Target, a pentapeptide repeat family protein from Pseudomonadota: MLTDARFERCDLNNTQWQRSKVAHASFDGCKLTGAHFGDVSALGLSFSDCLLNSAMLSGISFYKSQLHNIDFSEADLTYCDFRKAVFVDGGSLSMARVNNARFDDADLREASLHGLRLVDAKLFKGAIISRSQAGMLLAGLGLAVL

Starting design, a 70-residue minibinder: MRRRRYSLSANVPPEQEPAFAAFRERFLRVFEEFLAGSDRRRRSDDEFVEILDEAHRRFPGARFVLRPLR

Predicted complex (target, then binder):
């Protein structure tokens, strides 16, 4: 697979990628806390083993992606496409904003879901979770789970 | 003098190697400016995005890799 650029173990915190027509960039082992990714037409971005805490990722597609150890904690994932994505080897969706994001048939079992709010259950149809994650989702709805 | 923090490699055809070497130096300068960020709200982010685009245009099919030098 051809990629325009591969960023390995780069510190890219707070960098601005919006308005870019950059396609096919891949990020491996990168720090991307607070980075801004724009326009949904920026196709082909991939991440592995990245810190995307508080990143702005609205509208990005992760359709059928293997999401290896990605920390999306507190990220803006509104309008993202996670259908059939698989979270592997850890990762986090903790406190992420997921309004209008799609998770149909996603495998979420290896990601933290603490504080994740389920605003529209239809967007999670067929998603795979574990028993312990069920408690996390209930806590995210305001229930005390003991 | 500050040491360069990153390297850029690519699998370009041998006939393109001199052009790539010159481009690499300019690319790394622009990249380091992009990473430094500017309080002046200037176009450094756009310049980096543009030089990525140039890389793809000038060296089609090359796979570029950016890594820290440690």
């Amino acid at each position: 697979m051809l990629t325009d650029a591969r960023f390995e173990r780069c510190d890219l915190n707070n960098t601005q990628w919006q308005r870019s027509k950059v396609a096919h960039a891949s990020f491996d082992g990168c720090k991307l806390t607070g980075a801004h990714f724009g326009d949904v037409s920026a196709l082909g971005l991939s991440f592995s083993d990245c810190l995307l805490n508080s990143a702005m990722l609205s509208g990005i597609s992760f359709y059928k992606s293997q999401l290896h150890n990605i920390d999306f904690s507190e990220a803006d994932l509104t309008y993202c496409d996670f259908r059939k994505a698989v979270f592997v080897d850890g990762g986090s969706l903790s406190m992420a904003r997921v309004n209008n994001a799609r998770f149909d048939d996603a495998d979420l079992r290896e990601a933290s879901l603490h504080g994740l709010r389920l605003v529209d259950a239809k967007l999670f149809k067929g998603a795979i979770i574990s028993r312990s994650q069920a408690g996390m989702l209930l806590a995210g709805l305001g229930l005390a789970v003991l | 003098m500050r040491r360069r923090r990153y390297s850029l490699s690519a699998n370009v055809p041998p006939e393109q190697e001199p052009a790539f070497a010159a481009f690499r130096e300019r690319f790394l300068r622009v990249f380091e400016e992009f990473l430094a960020g500017s309080d002046r709200r200037r176009r450094s982010d756009d310049e980096f995005v543009e030089i990525l685009d140039e890389a793809h245009r000038r060296f089609p099919g090359a796979r570029f890799v950016l890594r820290p030098l440690r």

The site spans the target's first 22 residues, with a short strand at R6, F7 and E8 and loops on either side. The binder's second strand pairs with that strand through backbone hydrogen bonds, while Y6, on its first strand, reaches target C10 and D11. Its two helices cover target F7, L12, T15, Q16, W17 and S20. All structures and binding outcomes here are computed predictions, with no affinity measurements behind them. Each mutant is made from and compared with the parent, the best design up to that point.

Mutant Y6N+R67V is flagged as sharply down in predicted affinity. In the parent, Y6 packs against target C10 and hydrogen bonds to the backbone of D11, while R67 forms a salt bridge with target E8. Asparagine is much shorter than tyrosine and valine has no charge, so both interactions are at risk. The mutant cannot be placed reliably on the target, and the blame cannot be divided.

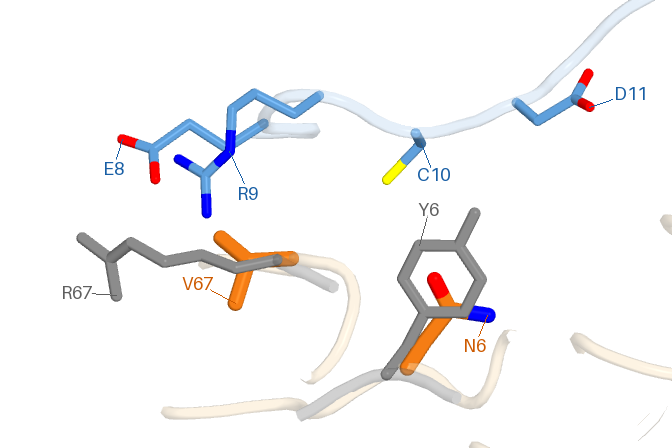
Y6N+R67V beside target E8, R9, C10 and D11, with old side chains gray, new ones orange and target residues blue. Here and below, any dashes link polar atoms that lie close in one sampled model; some don't hold up in repeat predictions, and the text doesn't count them.

Next to the parent, the Y6K mutant is predicted to bind far worse. Lysine keeps no stable contact with the target, giving up both the packing on C10 and the bond to D11. This substitution stands alone, and suggests that a flexible, charged chain cannot replace a rigid ring that holds its hydrogen-bonding group in position.

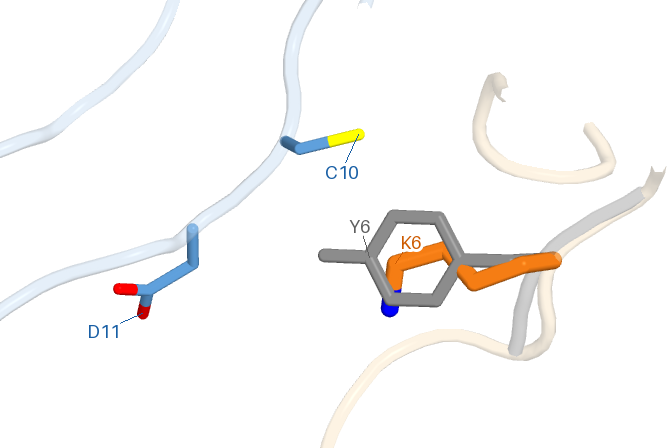
Y6K with target C10 and D11.

R41Q+H56A may make the binder more potent than the parent, according to the prediction. Position 41, on the second helix, has no lasting target contact with either side chain. H56 only grazes target D4, whereas A56 packs against M1 and L2. Binder F64 also gains target L2, and V49 gains target R19. A small side chain plausibly lets the helix settle closer, though R41Q may contribute indirectly. Both substitutions are carried forward.

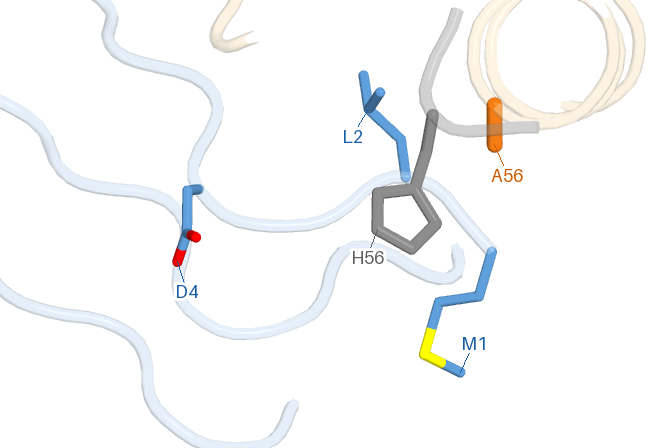
H56A with target M1, L2 and D4.

For D46I+L52W, the model expects binding to fall. Isoleucine gives up the salt bridge from D46 to target R19. Tryptophan extends position 52 from target L2 to T3, A5 and F7 as well, and binder L66 picks up target C10, but A56 and F64 both lose L2. The large ring may be crowding out its neighbors, or the missing charge may be the main cost.

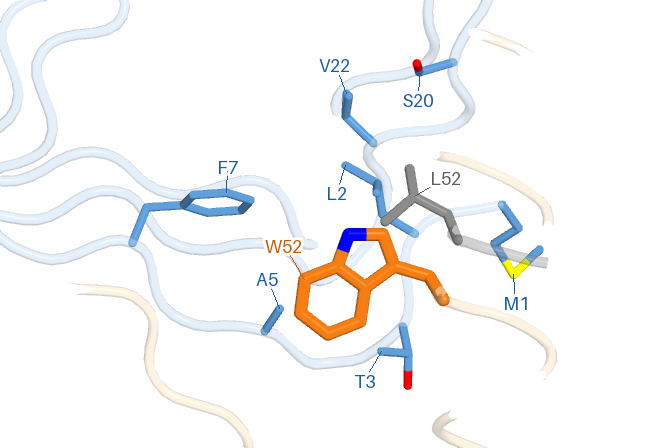
L52W among target M1, L2, T3, A5 and F7.

The predicted affinity of L66R+P68E is marked steeply down. In the parent, L66 makes backbone hydrogen bonds with target R6 and E8 and packs on F7, and P68 rests against target R9. The mutant has no dependable bound structure. Arginine would put a charge against the hydrophobic F7, and glutamate would sit near the acidic E8 and D11, so either could be disruptive.

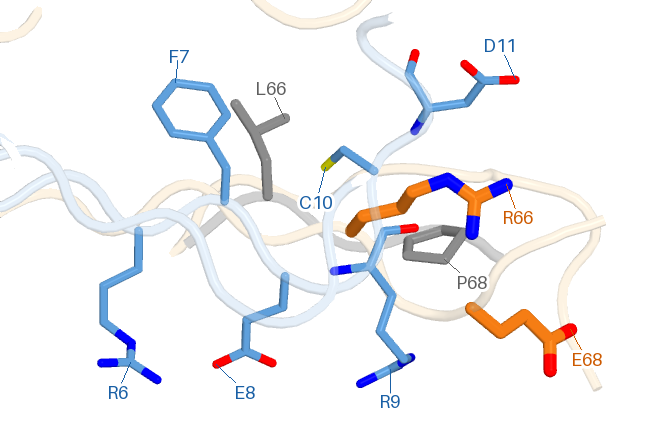
L66R+P68E laid onto the earlier design's pose, along target R6 through D11.

Compared with the parent, D45N binds far worse in the prediction. Aspartate and asparagine both just brush target Q16. Elsewhere, binder F31 loses target F7 and A56 loses L2, while F48 gains F7, L66 gains C10, and R42 moves away from the like-charged R19. The local contacts do not explain so large a drop. The charge on D45 may help hold the helices in position, but that is conjecture.

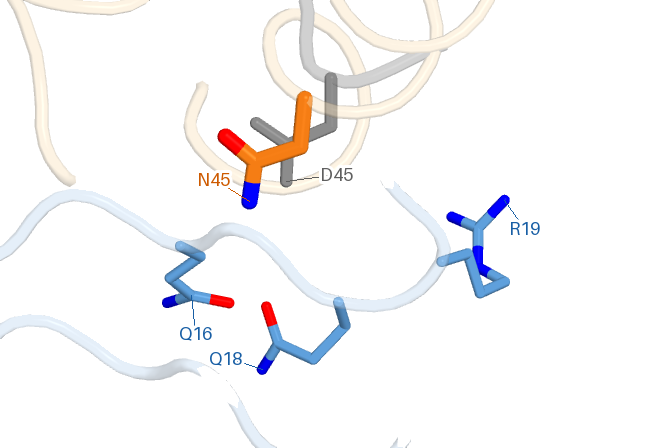
D45N with target Q16, Q18 and R19.

L66I+P68K is predicted to render the binder more potent. I66 preserves the backbone bonds to target R6 and E8 and the packing on F7. K68 still lies against target R9, and its backbone now hydrogen bonds to E8 and R9. Binder R67 gains packing on R9, while L52 loses target L2. Proline has no backbone NH to donate, so replacing it probably extends the strand pairing, and isoleucine is well suited to strands. Neither is tested alone, and both pass into the parent.

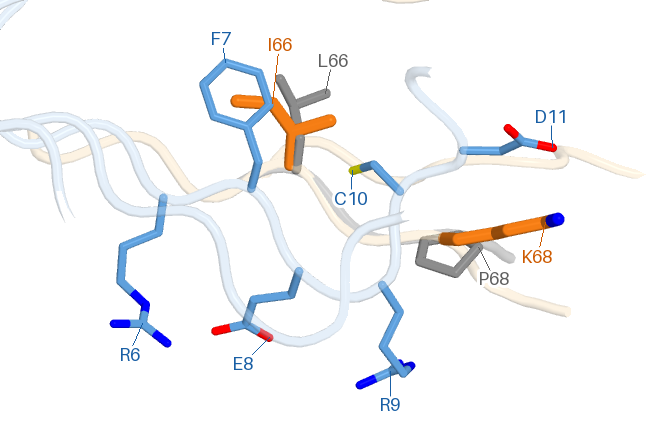
L66I+P68K along target R6 through D11.

With L35M+F64L, the model expects weaker binding. M35 packs on target L12 as leucine does. L64 keeps the backbone bond to target R6 but trades L2 for A5. Binder V49 loses target R19, although F31 gains C10 and F48 gains F7. Losing the aromatic ring against L2 is a reasonable suspect, but the more flexible methionine could also carry a cost.

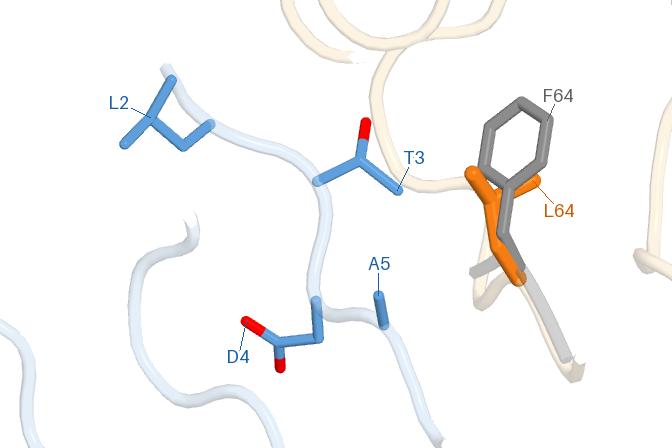
F64L with target L2, T3, D4 and A5.

R63K+R67Y comes out essentially flat in predicted affinity. K63 packs on target D4 and forms a salt bridge with it, where arginine hardly reaches. Y67 only skims target E8, R9 and C10, losing the packing and the E8 salt bridge but also removing a positive charge beside R9. Binder V49 gains target S20, and L52 regains L2. Gains and losses may cancel, or neither position may matter much. The parent is unchanged.

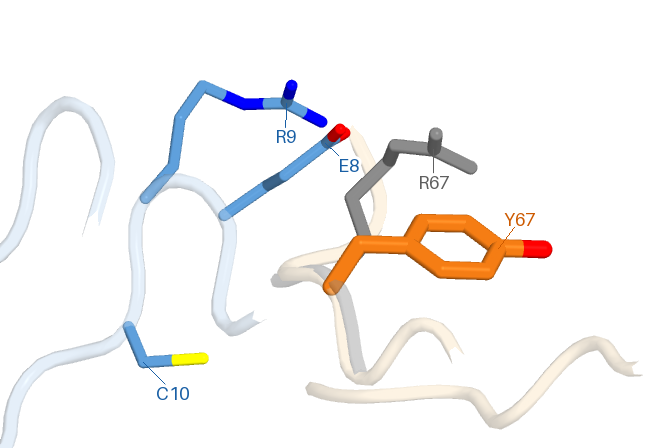
R67Y with target E8, R9 and C10.

Set against the parent, F34M is predicted to bind about equally well. F34, on the first helix, packs across target T15, Q16 and W17, and methionine retains only T15. The wider reach of the ring therefore appears dispensable, at least when a long hydrophobic side chain remains against this loop. F34 stays.

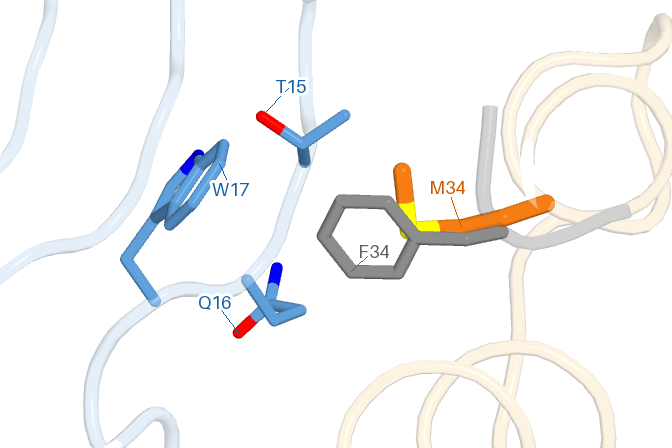
F34M with target T15, Q16 and W17.

F64Y+K68Q may leave the binder less potent, by the model's estimate. Y64 keeps both the packing on target L2 and the backbone bond to R6. Q68 keeps the backbone bond to target E8, but exchanges its contacts with R9 for a hydrogen bond to the backbone of D11. Binder V49 also loses target R19. The visible changes point toward position 68, though an added hydroxyl near the hydrophobic L2 could be unfavorable too.

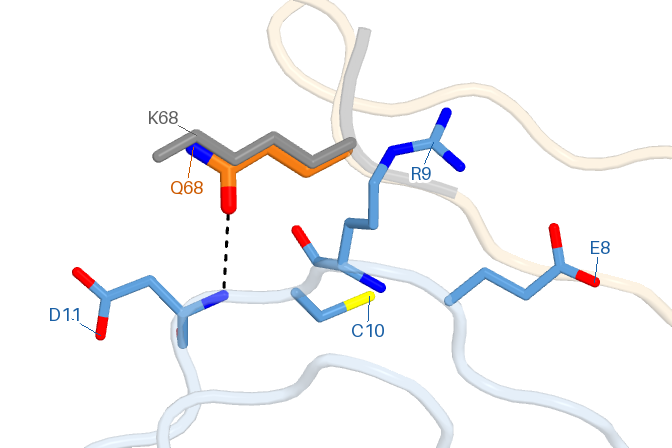
K68Q with target E8, R9, C10 and D11.

For Y6F+R42Q, binding is expected to fall sharply. F6 still packs on target C10, but without a hydroxyl it cannot bond to the backbone of D11. Position 42 makes only glancing contact with target R19 before and after. R42Q cannot be excluded, but the missing hydrogen bond is the likelier cause, consistent with its loss in Y6K.

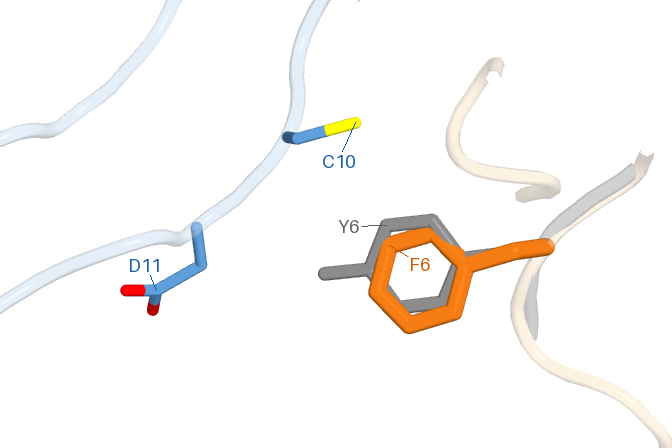
Y6F with target C10 and D11.

Predicted affinity is flagged down for F34L+D46R. Leucine at 34 holds no steady target contact, not even the one with T15 that methionine keeps. Arginine at 46 also leaves the interface, replacing the acidic partner of target R19 with a like charge. Both mutants that remove D46 are predicted to be weaker, which suggests that its salt bridge is useful, but each carries another substitution.

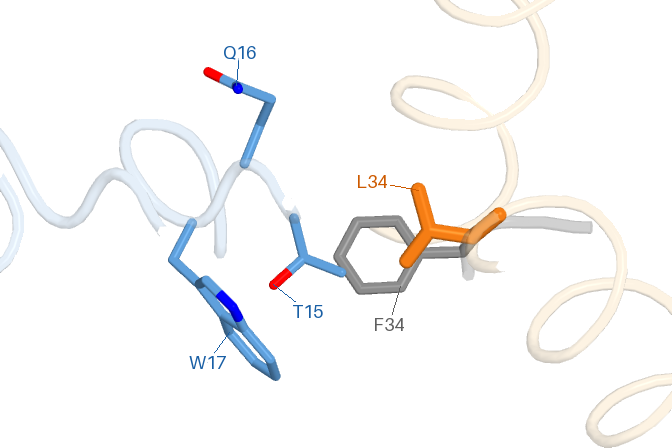
F34L with target T15, Q16 and W17.

Next to the parent, F31L+R67Y is modelled as a weaker binder. F31 packs against target F7 and L12, and the smaller leucine holds neither. Y67 again gives up the salt bridge to target E8 and only skims that strand, while binder L52 regains target L2. Because R67Y is tolerated alongside R63K, suspicion falls on F31L, unless K63 masks a cost in that earlier mutant.

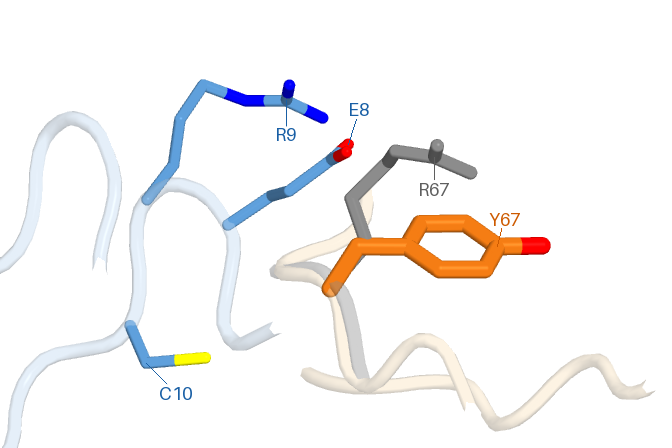
R67Y with target E8, R9 and C10.

Y6F+F64N is predicted to make the binder far less potent. No reliable bound structure emerges, so the new contacts cannot be read. Chemically, the pair removes the hydroxyl that bonds to target D11 and puts a small polar group where F64 meets target L2. The result agrees with the other Y6 mutants and says little about F64N itself.

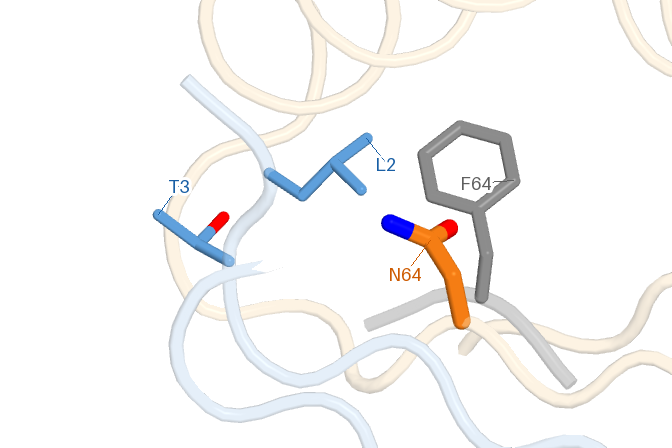
F64N with target L2 and T3.

For L35V, the model expects binding to rise. Leucine packs on target L12, whereas valine packs on T15, and binder A56 picks up target M1 again. The shorter side chain may let the first helix sit more comfortably against this loop. That would also fit the absence of a gain with the longer methionine, although that mutant includes F64L. L35V joins the parent.

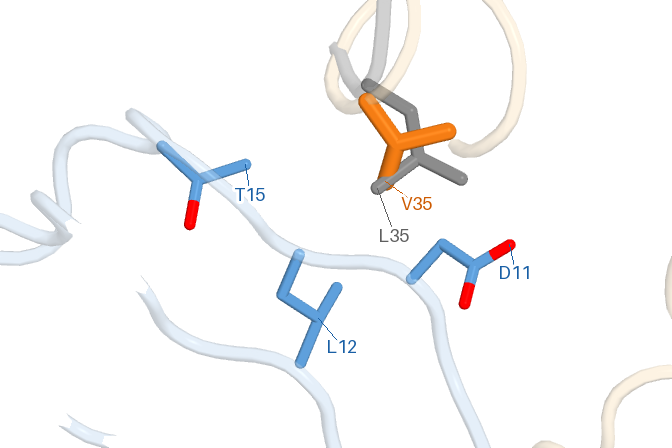
L35V with target D11, L12 and T15.

Mutant F64T registers as down in predicted affinity. Threonine keeps the backbone hydrogen bond to target R6 but loses the packing on L2. Binder R70 also moves away from the like-charged target R9, which is evidently not enough to compensate. With no other substitution present, the result suggests that the F64 side chain contributes beyond the strand pairing. The parent is retained.

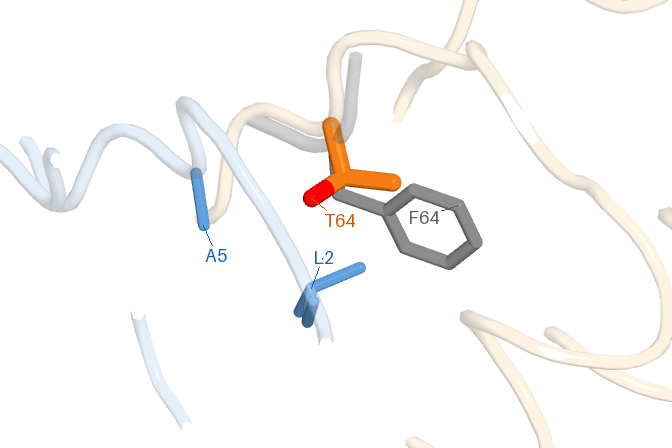
F64T with target L2 and A5.

The best design overall is L35V+R41Q+H56A+L66I+P68K. It is predicted to bind far better than the start, with a confidently modelled interface in which I66 also packs on target C10 and K68 forms a salt bridge with target D11.

Final design: MRRRRYSLSANVPPEQEPAFAAFRERFLRVFEEFVAGSDRQRRSDDEFVEILDEAARRFPGARFVIRKLR

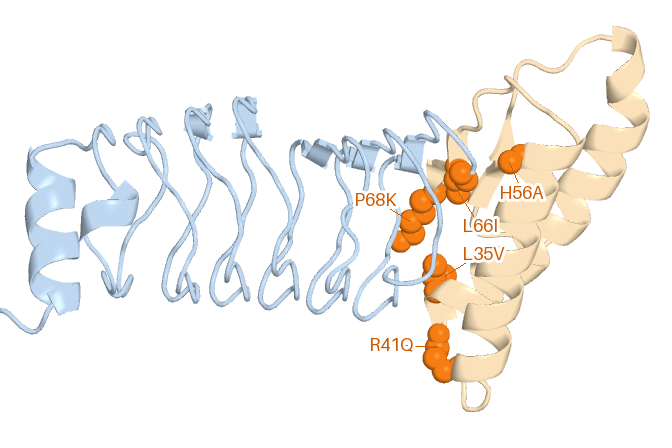
The final complex, with the target pale blue, the binder pale orange and the side chains that differ from the start as orange spheres.

The predictions favor a binder that pairs its backbone with the target strand from R6 to R9, using positions 64, 66 and 68. Position 66 suits a branched hydrophobic residue against target F7, and 68 suits lysine near target D11, though that evidence comes from paired substitutions. Tyrosine at binder position 6 is the most consistent preference, apparently supplying both a ring for target C10 and a hydroxyl for the D11 backbone.

Around that core, the predictions favor phenylalanine at 64 against target L2 and probably at 31 against F7 and L12. Small side chains do well at 35 and, in combination with R41Q, at 56. Position 34 accepts phenylalanine or methionine against target T15. Aspartate is favored at 45, for reasons the contacts leave open, and probably at 46 opposite target R19, while position 67 appears more negotiable. The changes to avoid are replacing Y6, neutralizing D45 and shrinking F64. With less certainty, the predictions also argue against removing the charge at 46, adding bulk at 52, and combining arginine at 66 with glutamate at 68.